Biochemist: The target is a TerB family tellurite resistance protein from Bacteroidales: MKVNFDKTFKDCFGNEVVNDKTGKATNIAESLCMVIFNLNSMGGVPLPPDKKYALHKICQKIACSPGEVELTTEEGTLLKEIAAEAYSCGAYGQVADIIENNV

The starting antibody Fv is: VH: EVQLVESGGGLVQPGRSLRLSCTASGFTFSDHYMSWVRQAPGKGLEWVAEIRNKSNGYHTEYAESVKGRFTISRDDSKSIVYLQMNSLRTEDTALYYCTRRVKTYLPDILLRAYYMDVWGKGTTVTVSS VL: DIQMTQSPSSVSASVGDRVTITCRASQSISNHLNWYQQKPGKAPKLLIYAADYLQSGVPSRFSGSGSGTDFTLTISSLQPEDFASYFCQQDDIYPWTFGGGTKVEME

This is the structural model for those sequences.
Amino acid sequence: MKVNFDKTFKDCFGNEVVNDKTGKATNIAESLCMVIFNLNSMGGVPLPPDKKYALHKICQKIACSPGEVELTTEEGTLLKEIAAEAYSCGAYGQVADIIENNV
Amino acid sequence: EVQLVESGGGLVQPGRSLRLSCTASGFTFSDHYMSWVRQAPGKGLEWVAEIRNKSNGYHTEYAESVKGRFTISRDDSKSIVYLQMNSLRTEDTALYYCTRRVKTYLPDILLRAYYMDVWGKGTTVTVSS
Amino acid sequence: DIQMTQSPSSVSASVGDRVTITCRASQSISNHLNWYQQKPGKAPKLLIYAADYLQSGVPSRFSGSGSGTDFTLTISSLQPEDFASYFCQQDDIYPWTFGGGTKVEME
Repeated sequence: MKVNFDKTFKDCFGNEVVNDKTGKATNIAESLCMVIFNLNSMGGVPLPPDKKYALHKICQKIACSPGEVELTTEEGTLLKEIAAEAYSCGAYGQVADIIENNV
Repeated sequence: EVQLVESGGGLVQPGRSLRLSCTASGFTFSDHYMSWVRQAPGKGLEWVAEIRNKSNGYHTEYAESVKGRFTISRDDSKSIVYLQMNSLRTEDTALYYCTRRVKTYLPDILLRAYYMDVWGKGTTVTVSS
Repeated sequence: DIQMTQSPSSVSASVGDRVTITCRASQSISNHLNWYQQKPGKAPKLLIYAADYLQSGVPSRFSGSGSGTDFTLTISSLQPEDFASYFCQQDDIYPWTFGGGTKVEME
């Protein structure tokens, strides 16, 4: 599947979510890459090495592509799994919508 | 207005049992994870056990030093968390704090964070011969 | 288990001094690091969560920084009520572990 994460998060009123410390809008691709890069555990349990490696490969795809990335169904499912763990309801929903092409 | 009050501490001999209680008020107890943290005299803090809420299956976790001897449980209808302490050892001597573990989301970056925001005053357990 | 190494174990300081406390994790914990203050005979109090977010009601003289393995708590201008012990705590991987503490004492 082809998906594009080079978008900003929106709040529930449609306004860009702004990082108060930088003054910049929060980019979904950048946020996903930072989440993946720093991810050690889910629910307090260490990630197994094969999931760490799969996530590393996904992070490389997102970081190295100027817009659209090609994901397998398995990669999309893994991204939704980690996003559900890492993000609030509204942020997760936006990530999931991009993966499902429901935007 | 948010309060945690521990009780049930005392002096006991090694090998005996004791049950601690922590009564919560001023918040929706059933929505929160609850933990026990202990502090030996003149020592640092040691996390002991945690129990999650109902929507997370009442999942429990224990420090290795207490696993198999201690059991954490909760009664949501009474807003009480318990710590059943069996086979007590002298190294279990400590002030036992009840604490609320909160899940929140960082508003500017939308990521999850956890912390222990409300602590009780603690109840003292002394294990000696 | 993730070891949390805190330094210094104690510091003598005067009102108005800048105090810096460090905490090192034995492996990366991302930003999953909290700071607590404990006054003698009292329960711990949350100061900072997620490495650098200030808890509501905590004075702005407290700040946190760091990510990965190395973290710092700074008190920019020490006040009389800040003489206490300070603990870092990781919440990335069970069991949740605390640093050994730093006692801030009046010089």

Where do they meet?

Structural biologist: CDR-H3 lies against target residues F9, V17, V35, E85 to S88, and A91, while VL meets the stretch from N38 to P46. Binder residues carry VH or VL labels, with sequential numbering along each chain. All structures and binding effects here come from computation, not measurement.

Biochemist: VH I109 grazes target N19. What is the verdict on VH I109->T: tighter, looser or the same?

Structural biologist: Predicted tighter, making it the current lead. Threonine lightly touches target N19, S31 and Y87; a smaller, polar group may suit that partly polar spot.

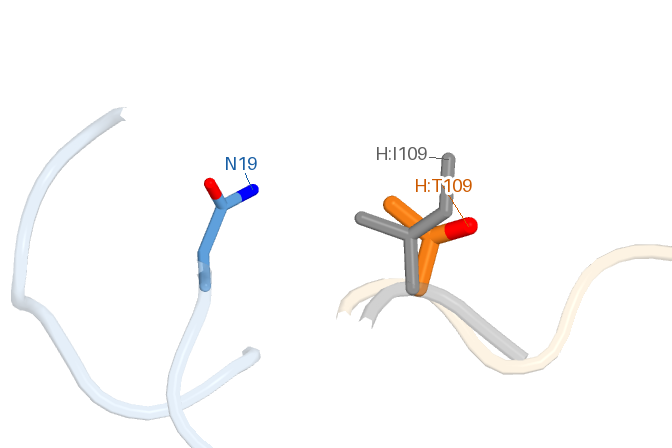
VH I109->T near target N19, with the old side chain gray, the new orange and target residues blue. These views use one predicted model apiece and draw its polar contacts as dashes; the text goes by what most predictions agree on, which may be fewer bonds.

Biochemist: VH D108 contacts target N19, D20 and T26 and pairs with K21; VH R112 pairs with E85 and contacts A86; VL S30 rests against N38. Would VH D108->Q, VH R112->I and VL S30->L alter binding?

Structural biologist: Yes, it is predicted to be far weaker, and no reliable pose emerges. Losing two salt bridges may contribute, but the substitutions cannot be separated.

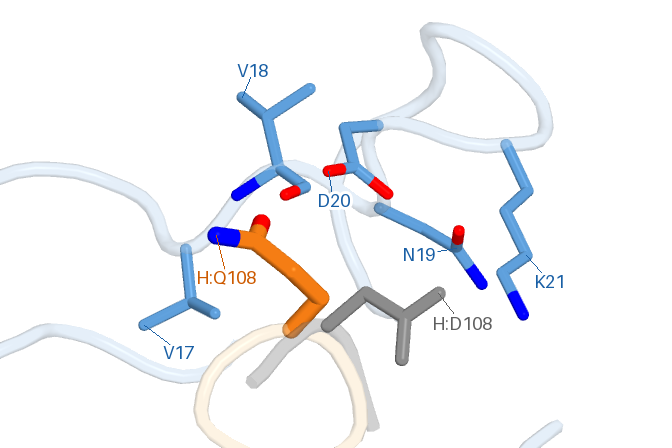
VH D108->Q with target V17, V18, N19, D20 and K21.

Biochemist: VH L110 nestles against target F9, V17 and A91, VL Y53 hydrogen-bonds to K21, and VL I93 meets P46. What are VH L110->D, VL Y53->T and VL I93->V likely to do?

Structural biologist: Greatly diminish predicted binding. The candidate has no trustworthy placement, though putting a charge into a hydrophobic patch is a plausible cause.

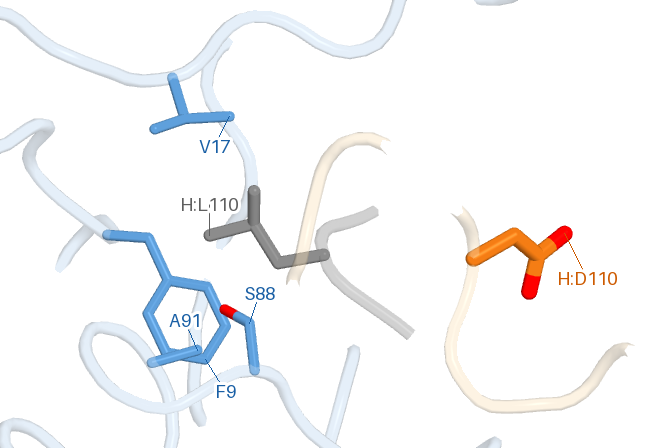
VH L110->D laid onto the earlier pose, with target F9, V17, S88 and A91.

Biochemist: Besides its salt bridge, VH R112 bonds to the target backbone at E85 and A86. VH Y115 has no lasting contact, and VL I29 brushes N40. Should VH R112->N, VH Y115->K and VL I29->V keep, gain or lose binding?

Structural biologist: A gain is predicted, and all three enter the current lead. Asparagine bonds to the target backbone at E85, A86 and now Y87. That fit may outweigh losing the salt bridge and the contacts of VH Y105 with Y87 and VH D108 with T26, but no single substitution earns the credit.

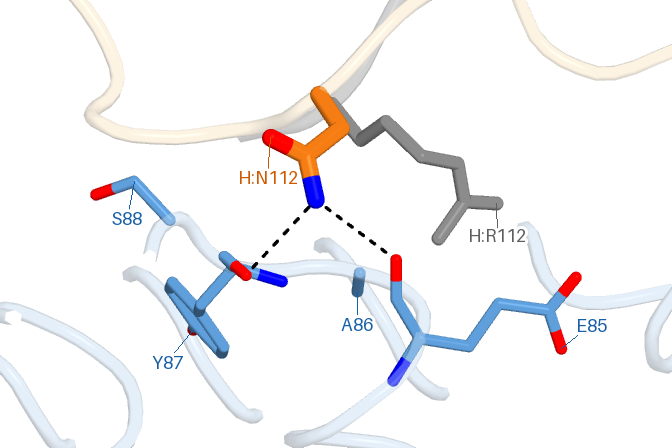
VH R112->N with target E85, A86, Y87 and S88.

Biochemist: VH L111 sits against target V35, A86 and Y87, VL Y53 now lacks a steady partner, and VL D92 hydrogen-bonds to N40 and S41. Do VH L111->F, VL Y53->F and VL D92->E improve the binder?

Structural biologist: It appears not; modelled binding worsens sharply. VH F111 keeps the same neighbours and VH L110 adds contacts, but VL E92 loses target N40 and VH D108 loses its K21 salt bridge. The larger side chains may fit less well.

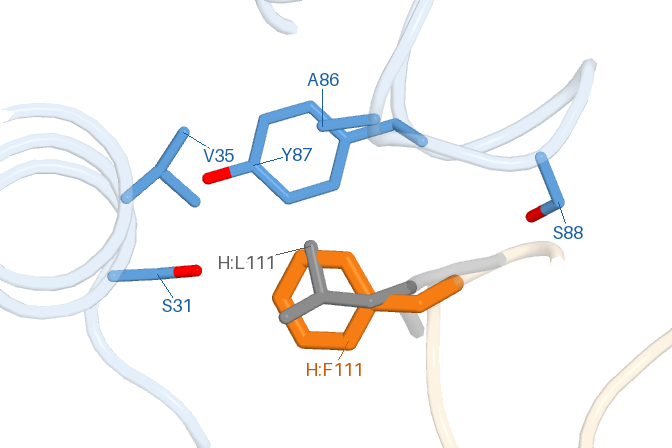
VH L111->F with target S31, V35, A86, Y87 and S88.

Biochemist: Neither VH V102 nor VL H32 touches the target consistently. Tighter, looser or the same with VH V102->A and VL H32->K?

Structural biologist: Tighter, by prediction, so both join the current lead. The lysine just reaches target S41 and the alanine has no steady contact, which leaves the gain largely unexplained.

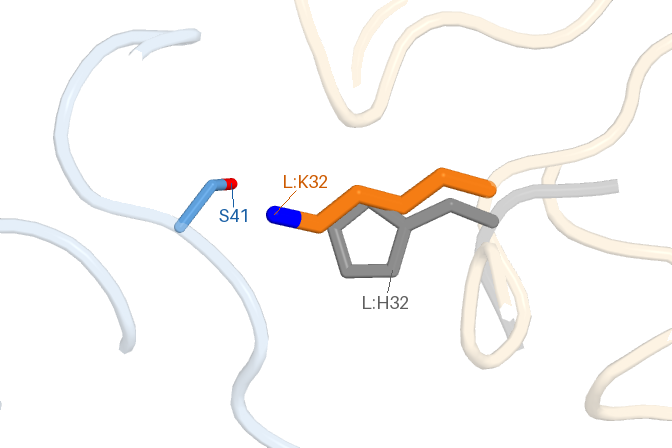
VL H32->K with target S41.

Biochemist: VL Y94 lies against target G44, their backbones hydrogen-bonded. Would VL Y94->R bind differently from the current lead?

Structural biologist: Yes, much more weakly in the model. Arginine keeps both contacts and adds a bond to the target's G43 backbone. Perhaps a flat ring covers this glycine loop better than a flexible, charged chain.

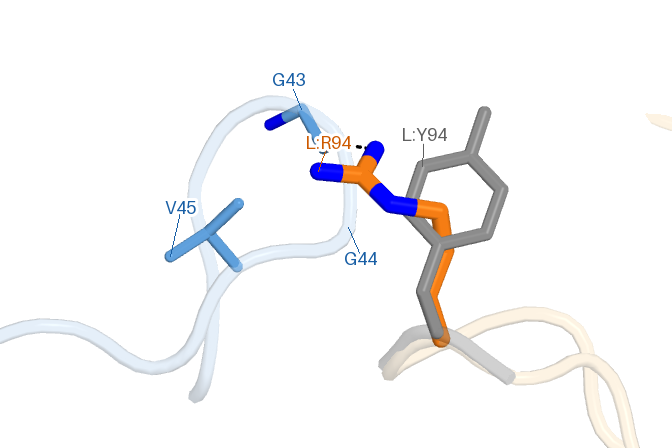
VL Y94->R with target G43, G44 and V45.

Biochemist: VH N112 bonds to the target backbone from E85 to Y87, and VL V29 skims N40. What is the likely effect of the reversions VH N112->R and VL V29->I?

Structural biologist: A large drop in expected binding. Arginine keeps those bonds and adds target A84, without regaining its salt bridge; isoleucine still skims N40. The contacts do not explain it, but at least one of VH N112 and VL V29 seems to matter.

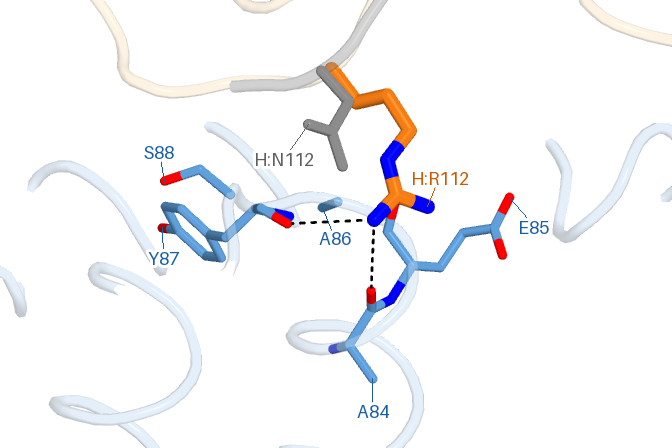
VH N112->R with target A84 through S88.

Biochemist: VH L110 covers target F9, V17 and A91, with a backbone bond to S88. Is VH L110->G expected to keep, gain or lose binding?

Structural biologist: It is expected to lose heavily. Glycine still bonds to target S88 but leaves the patch bare, and new contacts from VH R52 and VH N112 do not compensate. This lone substitution suggests leucine's packing matters, though added loop flexibility could also cost.

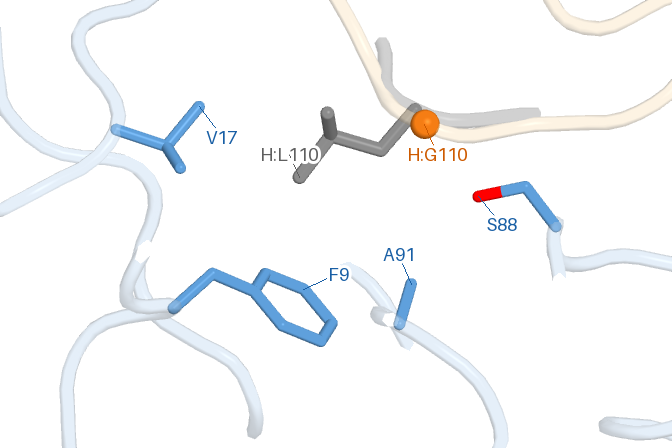
VH L110->G with target F9, V17, S88 and A91.

Biochemist: VH N56 has no regular partner, VH L110 covers that patch, and VH N112 holds the target backbone. Is the binder improved by VH N56->K, VH L110->G and VH N112->K?

Structural biologist: Apparently not; computed binding worsens. VH K56 grazes target E85, VH G110 keeps only S88, and VH K112 bonds to E85 and A86 but loses Y87. The bare patch probably hurts again, despite added contacts from VH Y105 and VH D108.

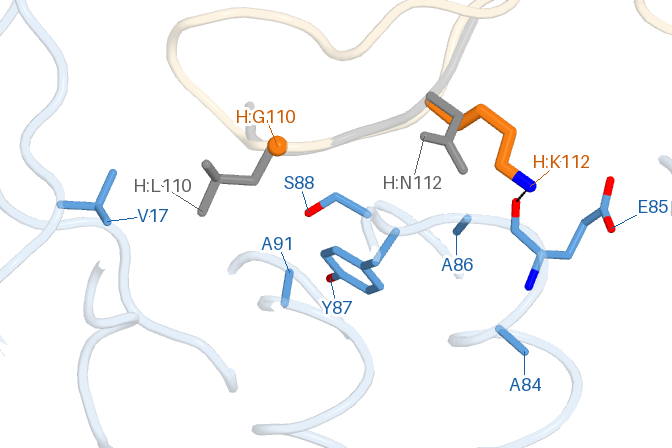
VH L110->G and VH N112->K with target V17, A84 through S88, and A91.

Biochemist: VH N112 has those backbone partners, and VL S28 bonds to target N40 through side chain and backbone. Your verdict on VH N112->L with VL S28->L?

Structural biologist: Far looser, as modelled. VH L112 rests against target A86, Y87 and S88, but both leucines keep only their main-chain hydrogen bonds, and VL S30 loses N38. Packing seems a poor replacement for polar bonding here.

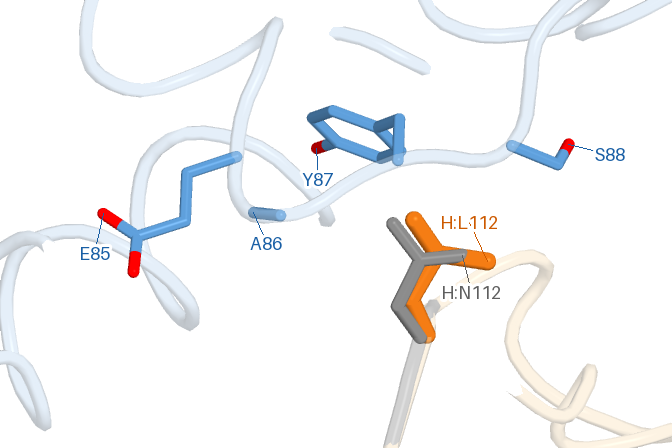
VH N112->L with target E85, A86, Y87 and S88.

Biochemist: VH T109 now just brushes target S31, and VL I93 leans on P46. Would VH T109->R and VL I93->P change binding?

Structural biologist: Yes, predicted binding is much weaker, with no dependable pose to inspect. Arginine might crowd the site, or proline might distort CDR-L3.

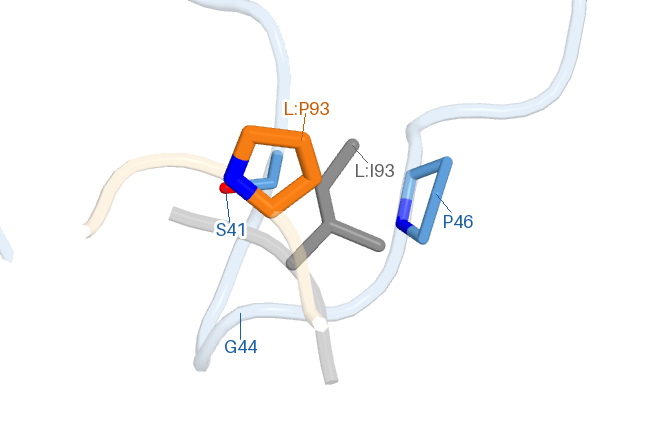
VL I93->P with target S41, G44 and P46.

Biochemist: Back to VH L110 on the hydrophobic patch and VH N112 on the target backbone: what are VH L110->P and VH N112->K likely to do?

Structural biologist: Diminish binding, the prediction says. Proline contacts target F9, Y87 and A91 but misses V17. Lysine adds packing and an A84 backbone bond, but drops the bond to Y87. Either loss could be responsible.

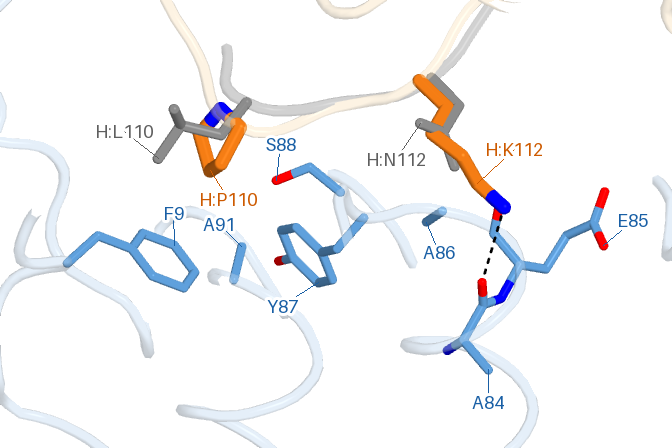
VH L110->P and VH N112->K with target F9, A84 through S88, and A91.

Biochemist: VH H32 makes no stable contact, and VH Y105 rests on target S88. Do VH H32->D and VH Y105->S keep, gain or lose binding?

Structural biologist: They are predicted to gain, and this candidate becomes the current lead. Serine only grazes target S88, and aspartate has no steady partner. Elsewhere, VH R52 settles against G43 and VH L110 adds a bond to S88, so the loops may seat better.

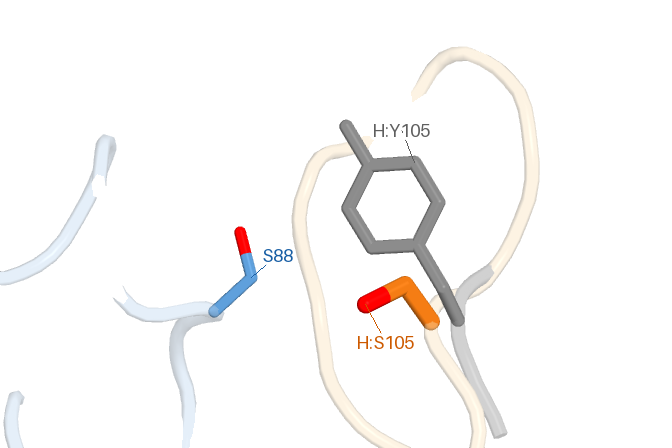
VH Y105->S with target S88.

Biochemist: VH D108 lies against target N19, and VL V29 brushes N40. Are VH D108->I and VL V29->Y an improvement?

Structural biologist: It appears not; predicted binding falls steeply. Both positions keep their contacts, so the cause is unclear. Isoleucine may suit the polar surroundings poorly, or tyrosine may strain CDR-L1.

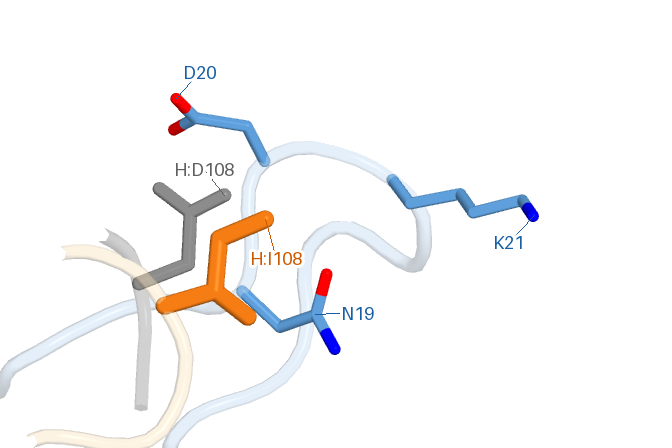
VH D108->I with target N19, D20 and K21.

Biochemist: Which design is best overall?

Structural biologist: The one carrying VH H32->D, V102->A, Y105->S, I109->T, R112->N and Y115->K, plus VL I29->V and H32->K. It is predicted to bind far better than the start, with a confidently modelled interface: VH: EVQLVESGGGLVQPGRSLRLSCTASGFTFSDDYMSWVRQAPGKGLEWVAEIRNKSNGYHTEYAESVKGRFTISRDDSKSIVYLQMNSLRTEDTALYYCTRRAKTSLPDTLLNAYKMDVWGKGTTVTVSS VL: DIQMTQSPSSVSASVGDRVTITCRASQSVSNKLNWYQQKPGKAPKLLIYAADYLQSGVPSRFSGSGSGTDFTLTISSLQPEDFASYFCQQDDIYPWTFGGGTKVEME

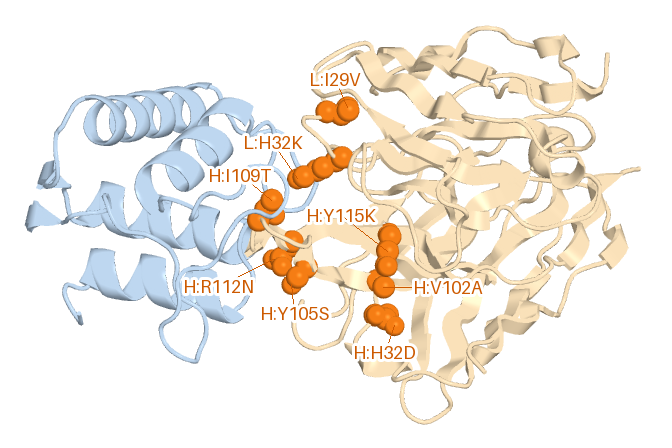
The final complex, target pale blue and binder pale orange, with side chains that differ from the start as orange spheres.

Biochemist: What does this target want from a binder?

Structural biologist: The predictions favor leucines at VH 110, on target F9, V17 and A91, and VH 111, on V35, A86 and Y87. Compact polar residues flank them: VH T109, and VH N112 bonding to the target backbone. They also favor aromatic VL Y94 over G44, VL I93 against P46, and short hydrogen-bonding residues, VL S28 and VL D92, at N40.

They argue most directly against removing the VH L110 side chain or putting arginine at VL 94. With less certainty, since these came in combinations, they disfavor aspartate or proline at VH 110, long basic or hydrophobic residues at VH 112, replacing VH D108, and extra bulk at VH 111, VL 29 or VL 92.